An exposed β-strand offers a binder backbone hydrogen bonds, but the side chains around it ask for different kinds of chemistry. On this target, an archaeal DUF2493 domain-containing protein, the site combined such a strand with aliphatic and aromatic surfaces, acidic groups and neighbouring loops. The starting design was a 69-residue minibinder. All structures and outcomes were computed rather than measured, with each replacement's effect inferred from a prediction of the interface.

Target sequence: MEKIDMIIHIWDGMAENGKTGAEIVAELGGKDLNRDGRVVNLVICGNSKFYDYSWLENQLDLWVEKHTYPDMIILGGASGVDFLAERWADNNNIPLAVYNEAWSKPRPDFAKDSGRPEAVSSLAKEMLTNATHMLAFPGPDSVWTKKMMEMGVQMNVPIACVELPTSGL

Starting binder: GSERKKKFEVYINRVRDDDGNLLKYKVLIPVFDLSPSPVEVEPHFFQFSPENTLEEVLEFVMEFVEEKA

This is the structural model for those sequences.
Amino acid sequence: MEKIDMIIHIWDGMAENGKTGAEIVAELGGKDLNRDGRVVNLVICGNSKFYDYSWLENQLDLWVEKHTYPDMIILGGASGVDFLAERWADNNNIPLAVYNEAWSKPRPDFAKDSGRPEAVSSLAKEMLTNATHMLAFPGPDSVWTKKMMEMGVQMNVPIACVELPTSGL
Amino acid sequence: GSERKKKFEVYINRVRDDDGNLLKYKVLIPVFDLSPSPVEVEPHFFQFSPENTLEEVLEFVMEFVEEKA
Repeated sequence: MEKIDMIIHIWDGMAENGKTGAEIVAELGGKDLNRDGRVVNLVICGNSKFYDYSWLENQLDLWVEKHTYPDMIILGGASGVDFLAERWADNNNIPLAVYNEAWSKPRPDFAKDSGRPEAVSSLAKEMLTNATHMLAFPGPDSVWTKKMMEMGVQMNVPIACVELPTSGL
Repeated sequence: GSERKKKFEVYINRVRDDDGNLLKYKVLIPVFDLSPSPVEVEPHFFQFSPENTLEEVLEFVMEFVEEKA
């Protein structure tokens, strides 16, 4: 029998308390919460099948070196990059606004996350209305991430786009 | 099959309120099937009530992983 190849990651995250992403953005979106003299609300989006936290953490740390820590991170609530970004935000004590209609319902036990291709354009606009920056990690099959980037261009949100590594995927 | 190579990443967020009280566990388990090219990923989500201990959540995870392996 082969040994099970498994890594376990455990952290403590702050409660959403049933609040939607929109409610959190309305409450926090104009505030310089980390007192650095700027309001930085970062939208992160990316491939829903990417699960290399160490790589993503390095990219987010590099972004912070260039732009300072965000006051808030705004996510669509997809799998992959979005979920790993939740962990990064929690580990860095950065407020999260997750637009997956508040995490009041569990996802199905087995669900393939398509990057939310069914998401309406109003969701992308809602996420980006209070965004100051976007950091995007599209994969070759990422429909939602590319639509988010297109909306960001239309709304004049600065976008950093980073290619995902192809190894292990 | 027993010949398929799989890798599991297990993410457990212990969600707490402002007072530090545990509210729930959010568990994400991406199952990587390394046999095909490209690699296939099946994400699985679970939530557990705060009445569960971390040990109980981990026991569930181990059973799930063993069944999928």

In the starting model, the binder's first strand paired with the target backbone between Asp5 and Ala15. Its second strand lay against target Tyr51 and Phe83, and its helix covered target Ile4, Met6, Ile8 and Ile10. Each round modified the best design so far, called the parent.

## Round 1: positions 9 and 43

The pair p.Glu9Trp + p.Pro43Leu made predicted binding much weaker. Binder Glu9, on the first strand, and Pro43, on the third, had only grazed the target near Tyr51. The variant could not be placed reliably, so contacts offered no explanation and neither replacement could be singled out.

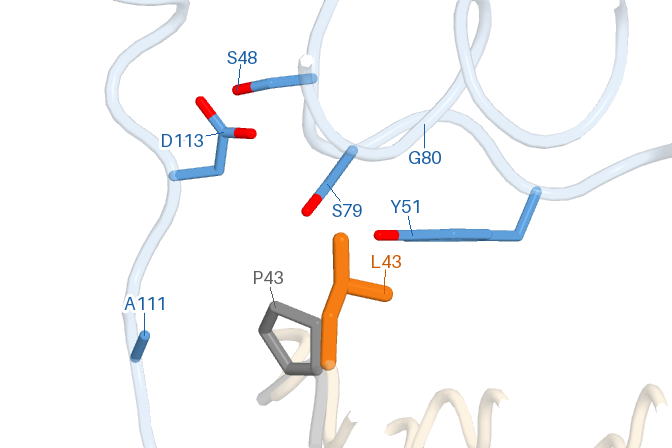
Binder p.Pro43Leu is overlaid on the parent's pose, with the old side chain gray, the new one orange, and target residues including Tyr51, Ser79 and Asp113 blue. Each close-up shows one of several predicted models, with close polar atoms joined by dashes; the text goes by what most predictions agree on, which may be fewer bonds.

## Round 2: position 26

Modelled binding after p.Lys26Tyr was far worse than the parent's. On the binder's second strand, Lys26 had formed a salt bridge with target Glu86. No dependable binding geometry emerged for the variant, plausibly because a neutral ring could not stand in for lysine's flexible, charged tip.

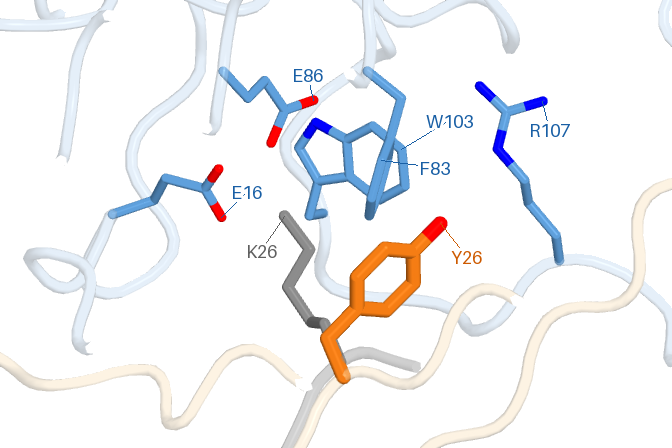
Binder p.Lys26Tyr is superimposed on the parent's pose beside target Phe83, Glu86 and Trp103.

## Round 3: positions 13 and 18

By the model's reckoning, p.Asn13Lys + p.Asp18Lys gave a stronger binder, which became the parent. In the binder's first strand, Asn13 had hydrogen-bonded to target Asp90 and the Gly13 backbone. Lysine kept the packing against target Trp11 and formed salt bridges with Glu86 and Asp90, a natural match for that acidic helix face. Binder loop residue 18 stayed peripheral. The bridges seemed the likelier cause, although the replacements were never separated.

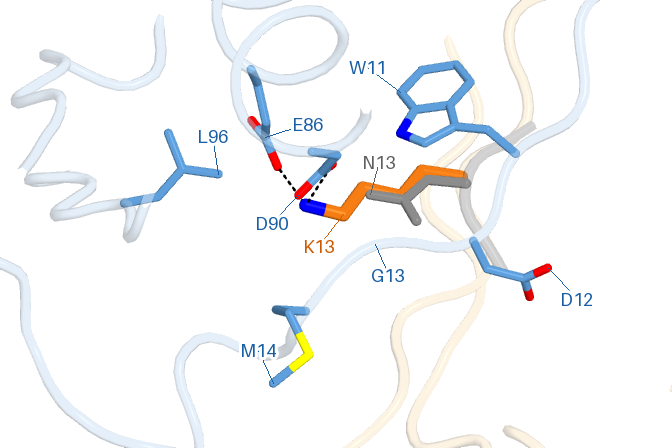
Binder p.Asn13Lys is shown with target Trp11, Gly13, Glu86 and Asp90.

## Round 4: positions 28 and 42

Set against the parent, p.Leu28Ile + p.Glu42Gln was a much weaker predicted binder. Binder Leu28, on the second strand, had rested against target Tyr51, Ser79 and Phe83, whereas isoleucine missed Tyr51. On the third strand, neutralising binder Glu42 removed a salt bridge to target Lys112. Binder Val41 and Pro43 also left Tyr51, suggesting that both strands had loosened.

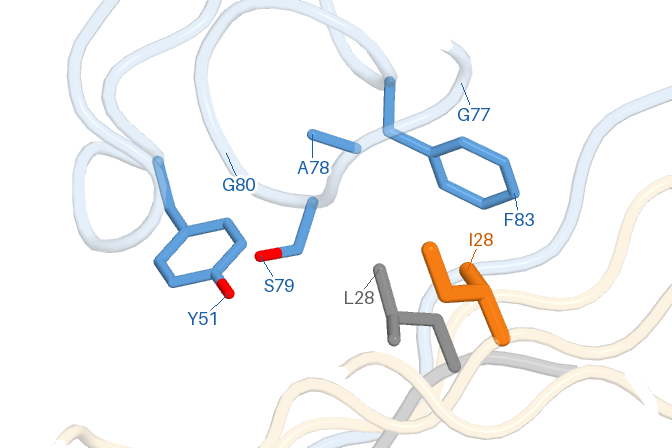
Binder p.Leu28Ile appears beside target Tyr51, Ser79 and Phe83.

## Round 5: positions 45 and 69

Taken together, p.Phe45Arg + p.Ala69Gln were expected to tighten binding, and both were carried forward. In the binder's third strand, Phe45 had contacted target Arg107, Ala111 and Asp113. Arginine, with its long stem and polar tip, instead lay against target Trp103, hydrogen-bonded to Ser79 and paired its backbone with Ser104. Binder Lys26 also gained a salt bridge to target Glu101. The binder's terminal residue 69 touched target Ile4 before and after, and its share of the gain was unresolved.

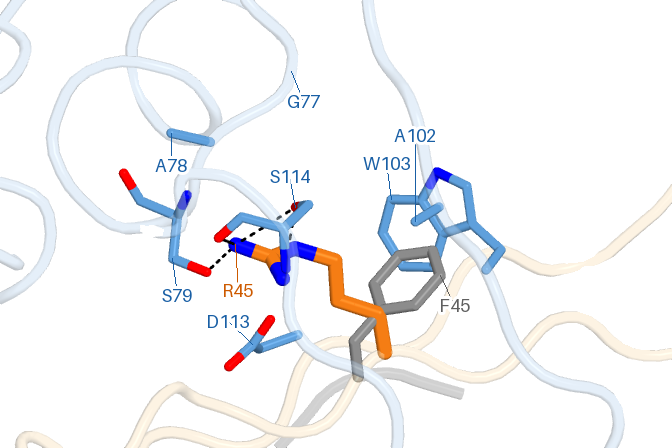
Binder p.Phe45Arg is drawn among target Ser79, Trp103 and Asp113.

## Round 6: positions 10 and 46

Introducing p.Val10Trp + p.Phe46His made computed binding much weaker. Binder residue 10 retained its strand pairing and its contact with target Met6, but histidine at 46 lost phenylalanine's packing against target Ser104 and Pro106. The binder shifted, and its Lys26 parted from target Glu101 and Trp103. Either tryptophan's bulk or histidine's polarity could have unsettled it.

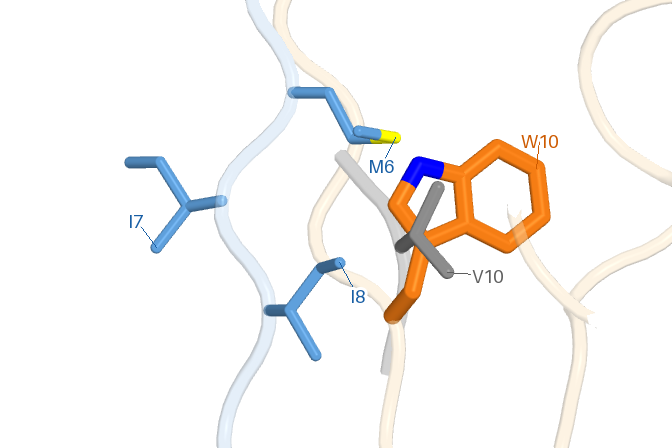
Binder p.Val10Trp is shown against target Met6, Ile7 and Ile8.

## Round 7: positions 10 and 15

Predicted binding after p.Val10Ile + p.Val15Ile fell far below the parent's. Both first-strand residues kept their partners, and binder Ile10 additionally reached target Ile8, while binder Lys7 lost touch with target Asp5. These small differences did not explain so large a drop.

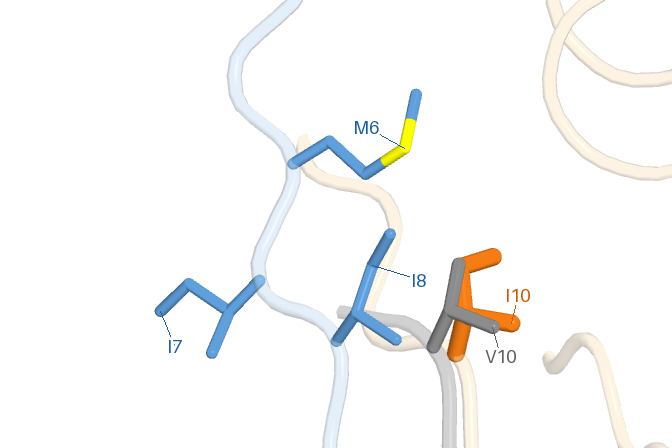
Binder p.Val10Ile appears alongside target Met6, Ile7 and Ile8.

## Round 8: positions 15 and 47

The model judged p.Val15His + p.Gln47Val a much weaker binder than the parent. Binder residue 15 still touched target Ala15. On the third strand, valine could not supply the side-chain hydrogen bond from binder Gln47 to the backbone of target Trp103. Links from binder Lys26 to target Glu86 and from binder Arg45 to target Ser79 also disappeared, suggesting wider damage to the polar network.

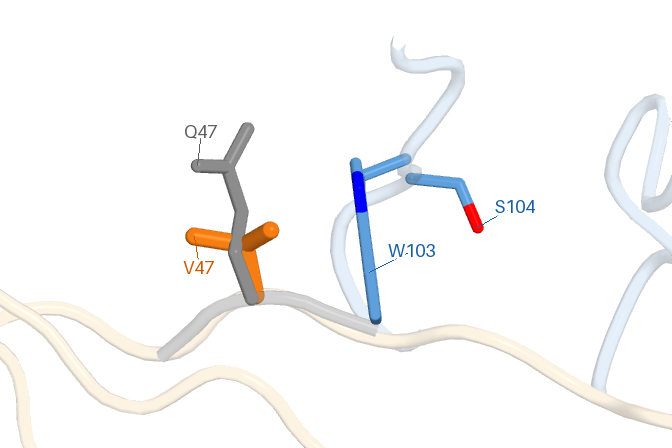
Binder p.Gln47Val is drawn with target Trp103 and Ser104.

## Round 9: positions 3 and 16

Compared with the parent, p.Glu3Asp + p.Arg16Lys was predicted to be a roughly equivalent binder, and it was not kept. Binder loop residue 3 had hardly engaged the target. At the binder's first-strand position 16, lysine reproduced arginine's salt bridge to target Asp12 and its backbone bonds to Gly13 and Ala15, so either cation appeared adequate.

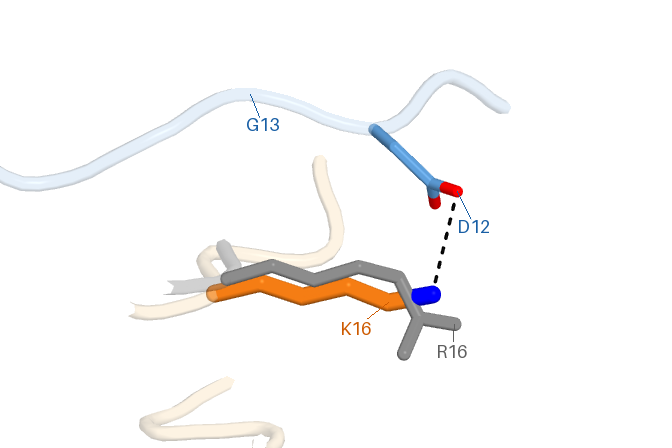
Binder p.Arg16Lys is shown near target Asp12 and Gly13.

## Round 10: positions 3 and 26

As a pair, p.Glu3Asp + p.Lys26Arg were expected to leave the target held far less tightly. Arginine preserved binder Lys26's contacts with target Glu86, Glu101 and Trp103, although binder Phe46 slipped off target Ser104. Since p.Glu3Asp had been tolerated in round 9, suspicion fell on arginine's broader tip, but the contacts gave no clear cause.

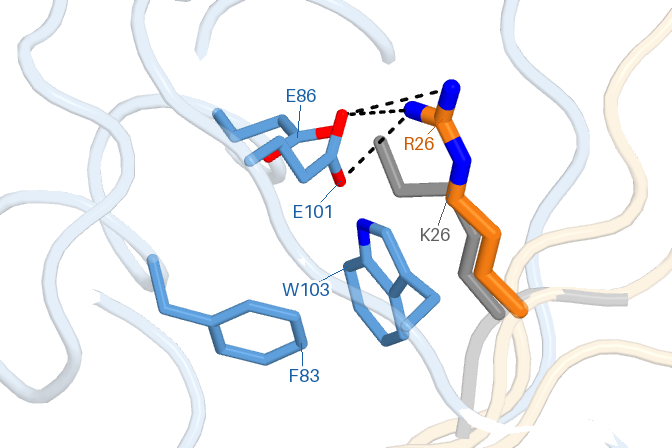
Binder p.Lys26Arg appears among target Phe83, Glu86, Glu101 and Trp103.

## Round 11: positions 28 and 45

Combining p.Leu28Pro + p.Arg45Lys made modelled binding much weaker, and no trustworthy placement was found. Proline lacks the backbone NH used in sheet pairing and may have distorted the binder's second strand. Lysine, for its part, may not have reproduced binder Arg45's hydrogen bond to target Ser79.

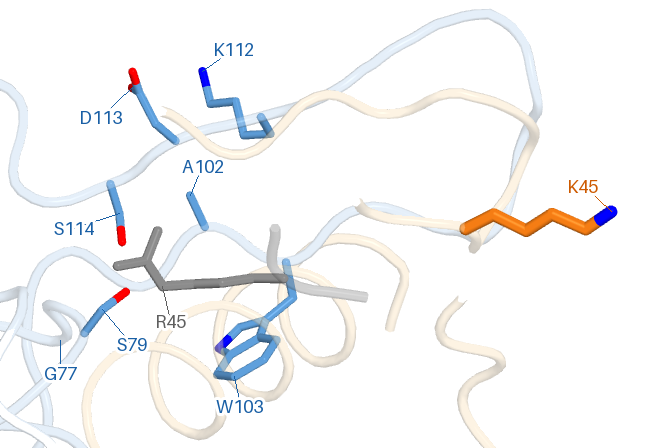
Binder p.Arg45Lys is laid onto the parent's pose near target Gly77, Ser79 and Trp103.

## Round 12: position 28

Binding after p.Leu28Phe was computed to be far worse than the parent's. The ring kept leucine's contacts with target Tyr51 and Phe83 but lost Ser79. Binder Arg45 and Phe46 also gave up interactions with target Ser104, suggesting that a large, rigid side chain here disturbed the seating of the third strand.

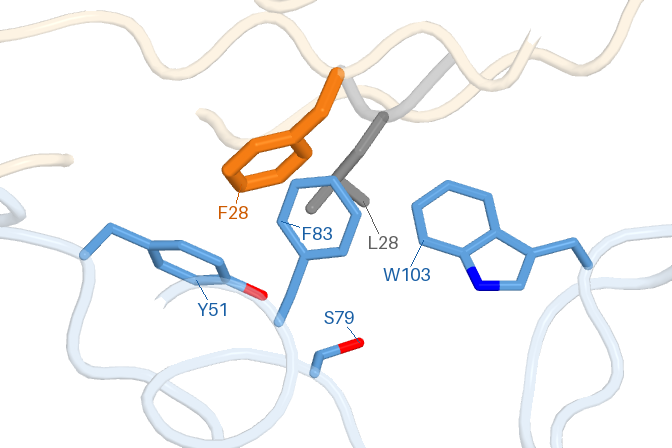
Binder p.Leu28Phe is shown with target Tyr51, Ser79, Phe83 and Trp103.

## Round 13: positions 14 and 45

In the model's estimate, p.Arg14Asn + p.Arg45Phe bound more weakly than the parent. Binder residue 14 maintained its strand pairing but traded a salt bridge with target Asp12 for a hydrogen bond. Binder Phe45 settled against target Arg107, abandoning arginine's contacts with Ser79, Trp103 and Ser104. Either loss could have contributed.

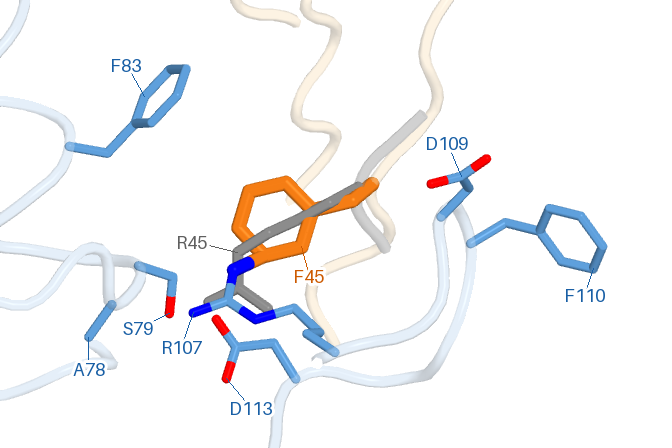
Binder p.Arg45Phe is drawn beside target Ser79, Arg107 and Phe110.

## Round 14: position 45

The p.Arg45Phe variant, set against the parent, was a weaker predicted binder. Phenylalanine merely brushed target Ala111 and Asp113, and binder Lys26 lost its bridge to target Glu101. Because binder Gln69 remained, this reversion isolated a benefit of Arg45, probably its ability to combine hydrogen bonding with packing against target Trp103.

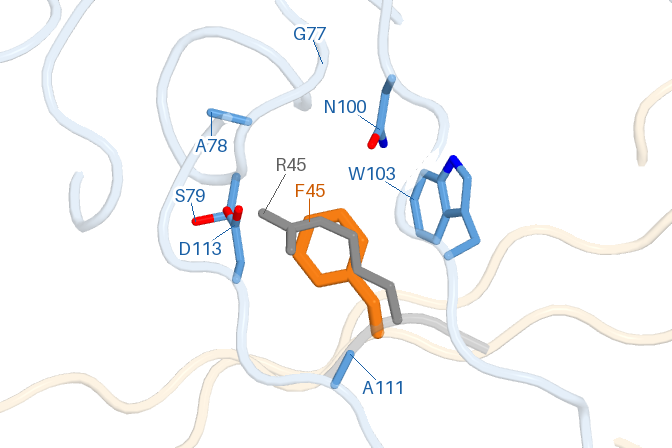
Binder p.Arg45Phe appears with target Ser79, Trp103, Ala111 and Asp113.

## Round 15: position 11

Taken alone, p.Tyr11Phe was expected to bind the target more tightly, and it became the parent. This first-strand binder residue sat among target His9, Trp11, Tyr51 and Phe83. Phenylalanine kept those neighbours and added target Leu84. Removing the hydroxyl plausibly let the ring settle into a largely nonpolar pocket without the cost of burying a polar group.

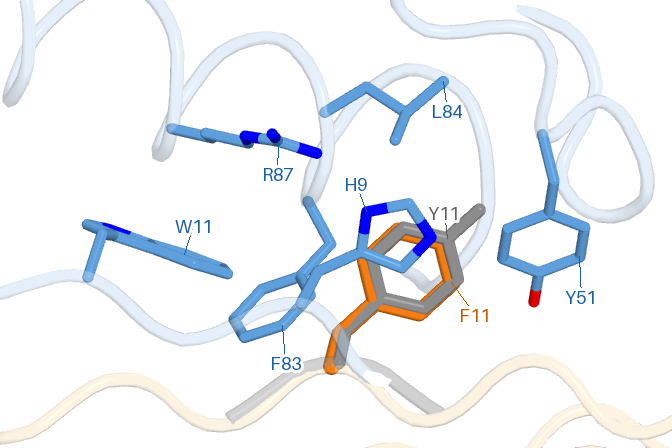
Binder p.Tyr11Phe is shown among target His9, Trp11, Tyr51, Phe83 and Leu84.

## Round 16: positions 28 and 65

The pair p.Leu28Glu + p.Val65Ala left predicted binding about the same, and the parent was retained. Binder Glu28 missed target Trp103 but still lay against Tyr51, Ser79 and Phe83, adding hydrogen bonds to Tyr51 and the Gly80 backbone. In the binder's helix, the shorter Ala65 largely withdrew from target Ile4 and Met6. Gains and losses may have cancelled, or both replacements may have mattered little.

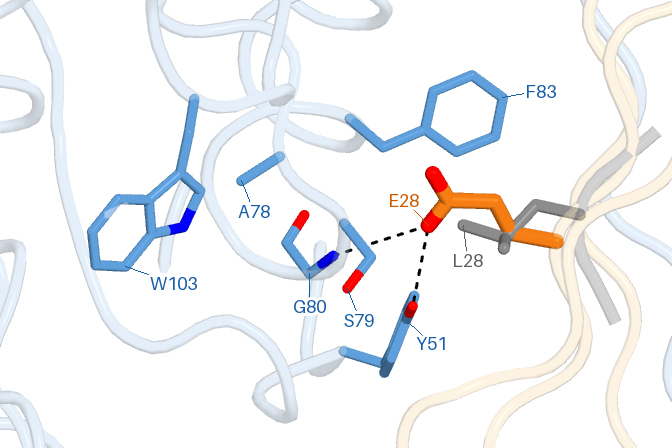
Binder p.Leu28Glu is drawn with target Tyr51, Ser79, Gly80 and Phe83.

## Round 17: position 28

Modelled binding after p.Leu28Val was far poorer than the parent's. Valine touched target Phe83 and Trp103 but no longer reached Tyr51 or Ser79. Together with the isoleucine, phenylalanine and glutamate variants, this suggested that binder position 28 needed to span Tyr51, Ser79 and Phe83 at once, with shape counting for more than hydrophobicity.

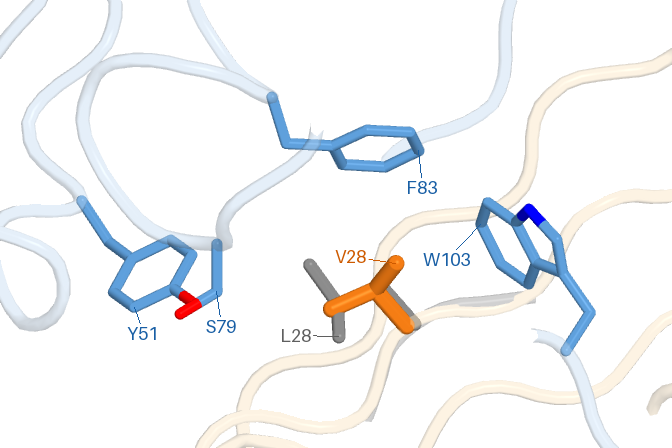
Binder p.Leu28Val appears beside target Tyr51, Ser79, Phe83 and Trp103.

## Round 18: positions 30 and 46

By the model's reckoning, p.Pro30Ala + p.Phe46Val was a stronger binder than the parent, and both replacements were kept. Binder Ala30 preserved proline's contact with target Tyr51 while giving the second strand a backbone NH. Binder Phe46 had rested on target Pro106, whereas valine, a good strand former, also met Lys105 and Phe110. Either a more regular sheet or closer packing could have helped.

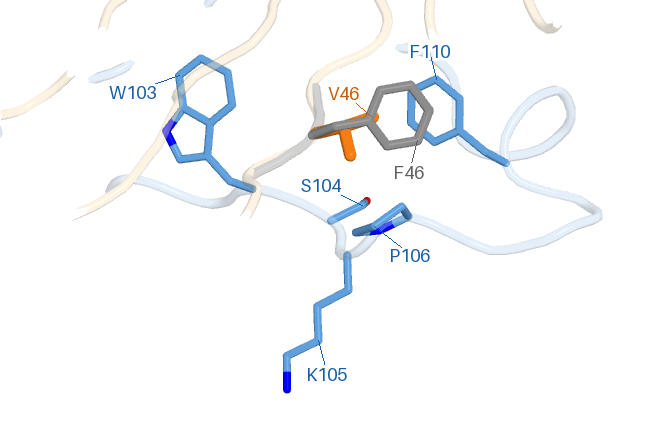
Binder p.Phe46Val is shown against target Lys105, Pro106 and Phe110.

## The resulting design

The best design overall came from round 18 and carried p.Tyr11Phe + p.Asn13Lys + p.Asp18Lys + p.Pro30Ala + p.Phe45Arg + p.Phe46Val + p.Ala69Gln. It was predicted to bind far better than the starting design, with a confidently modelled interface.

Final binder: GSERKKKFEVFIKRVRDKDGNLLKYKVLIAVFDLSPSPVEVEPHRVQFSPENTLEEVLEFVMEFVEEKQ

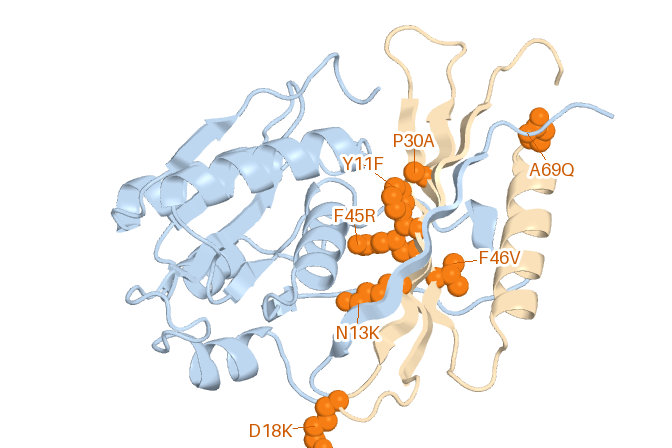
The whole final complex is shown with the target pale blue, the binder pale orange, and side chains that differ from the start as orange spheres.

## What the predictions favoured

The favoured binders paired their first strand with the target backbone and covered the adjoining aliphatic surface with nonpolar helix residues. Along that strand, the predictions preferred phenylalanine at binder position 11 for the aromatic pocket. Positive charges faced the target's acids, with binder Lys13 meeting target Glu86 and Asp90, and binder Arg14 and either arginine or lysine at 16 meeting target Asp12.

On the binder's second strand, the predictions favoured lysine at 26, between target Glu86 and Glu101, and a side chain of leucine's reach at 28. On the third, they favoured Arg45 and Gln47 hydrogen bonding around target Trp103. A compact Val46 against target Pro106 and Phe110 did well in company with binder Ala30.

The clearest choices to avoid in the binder were tyrosine at 26, valine or phenylalanine at 28, and phenylalanine at 45. Arginine at 26, isoleucine or proline at 28, larger residues at 10 or 15, and valine at 47 also appeared in much weaker predicted binders, although only alongside other replacements.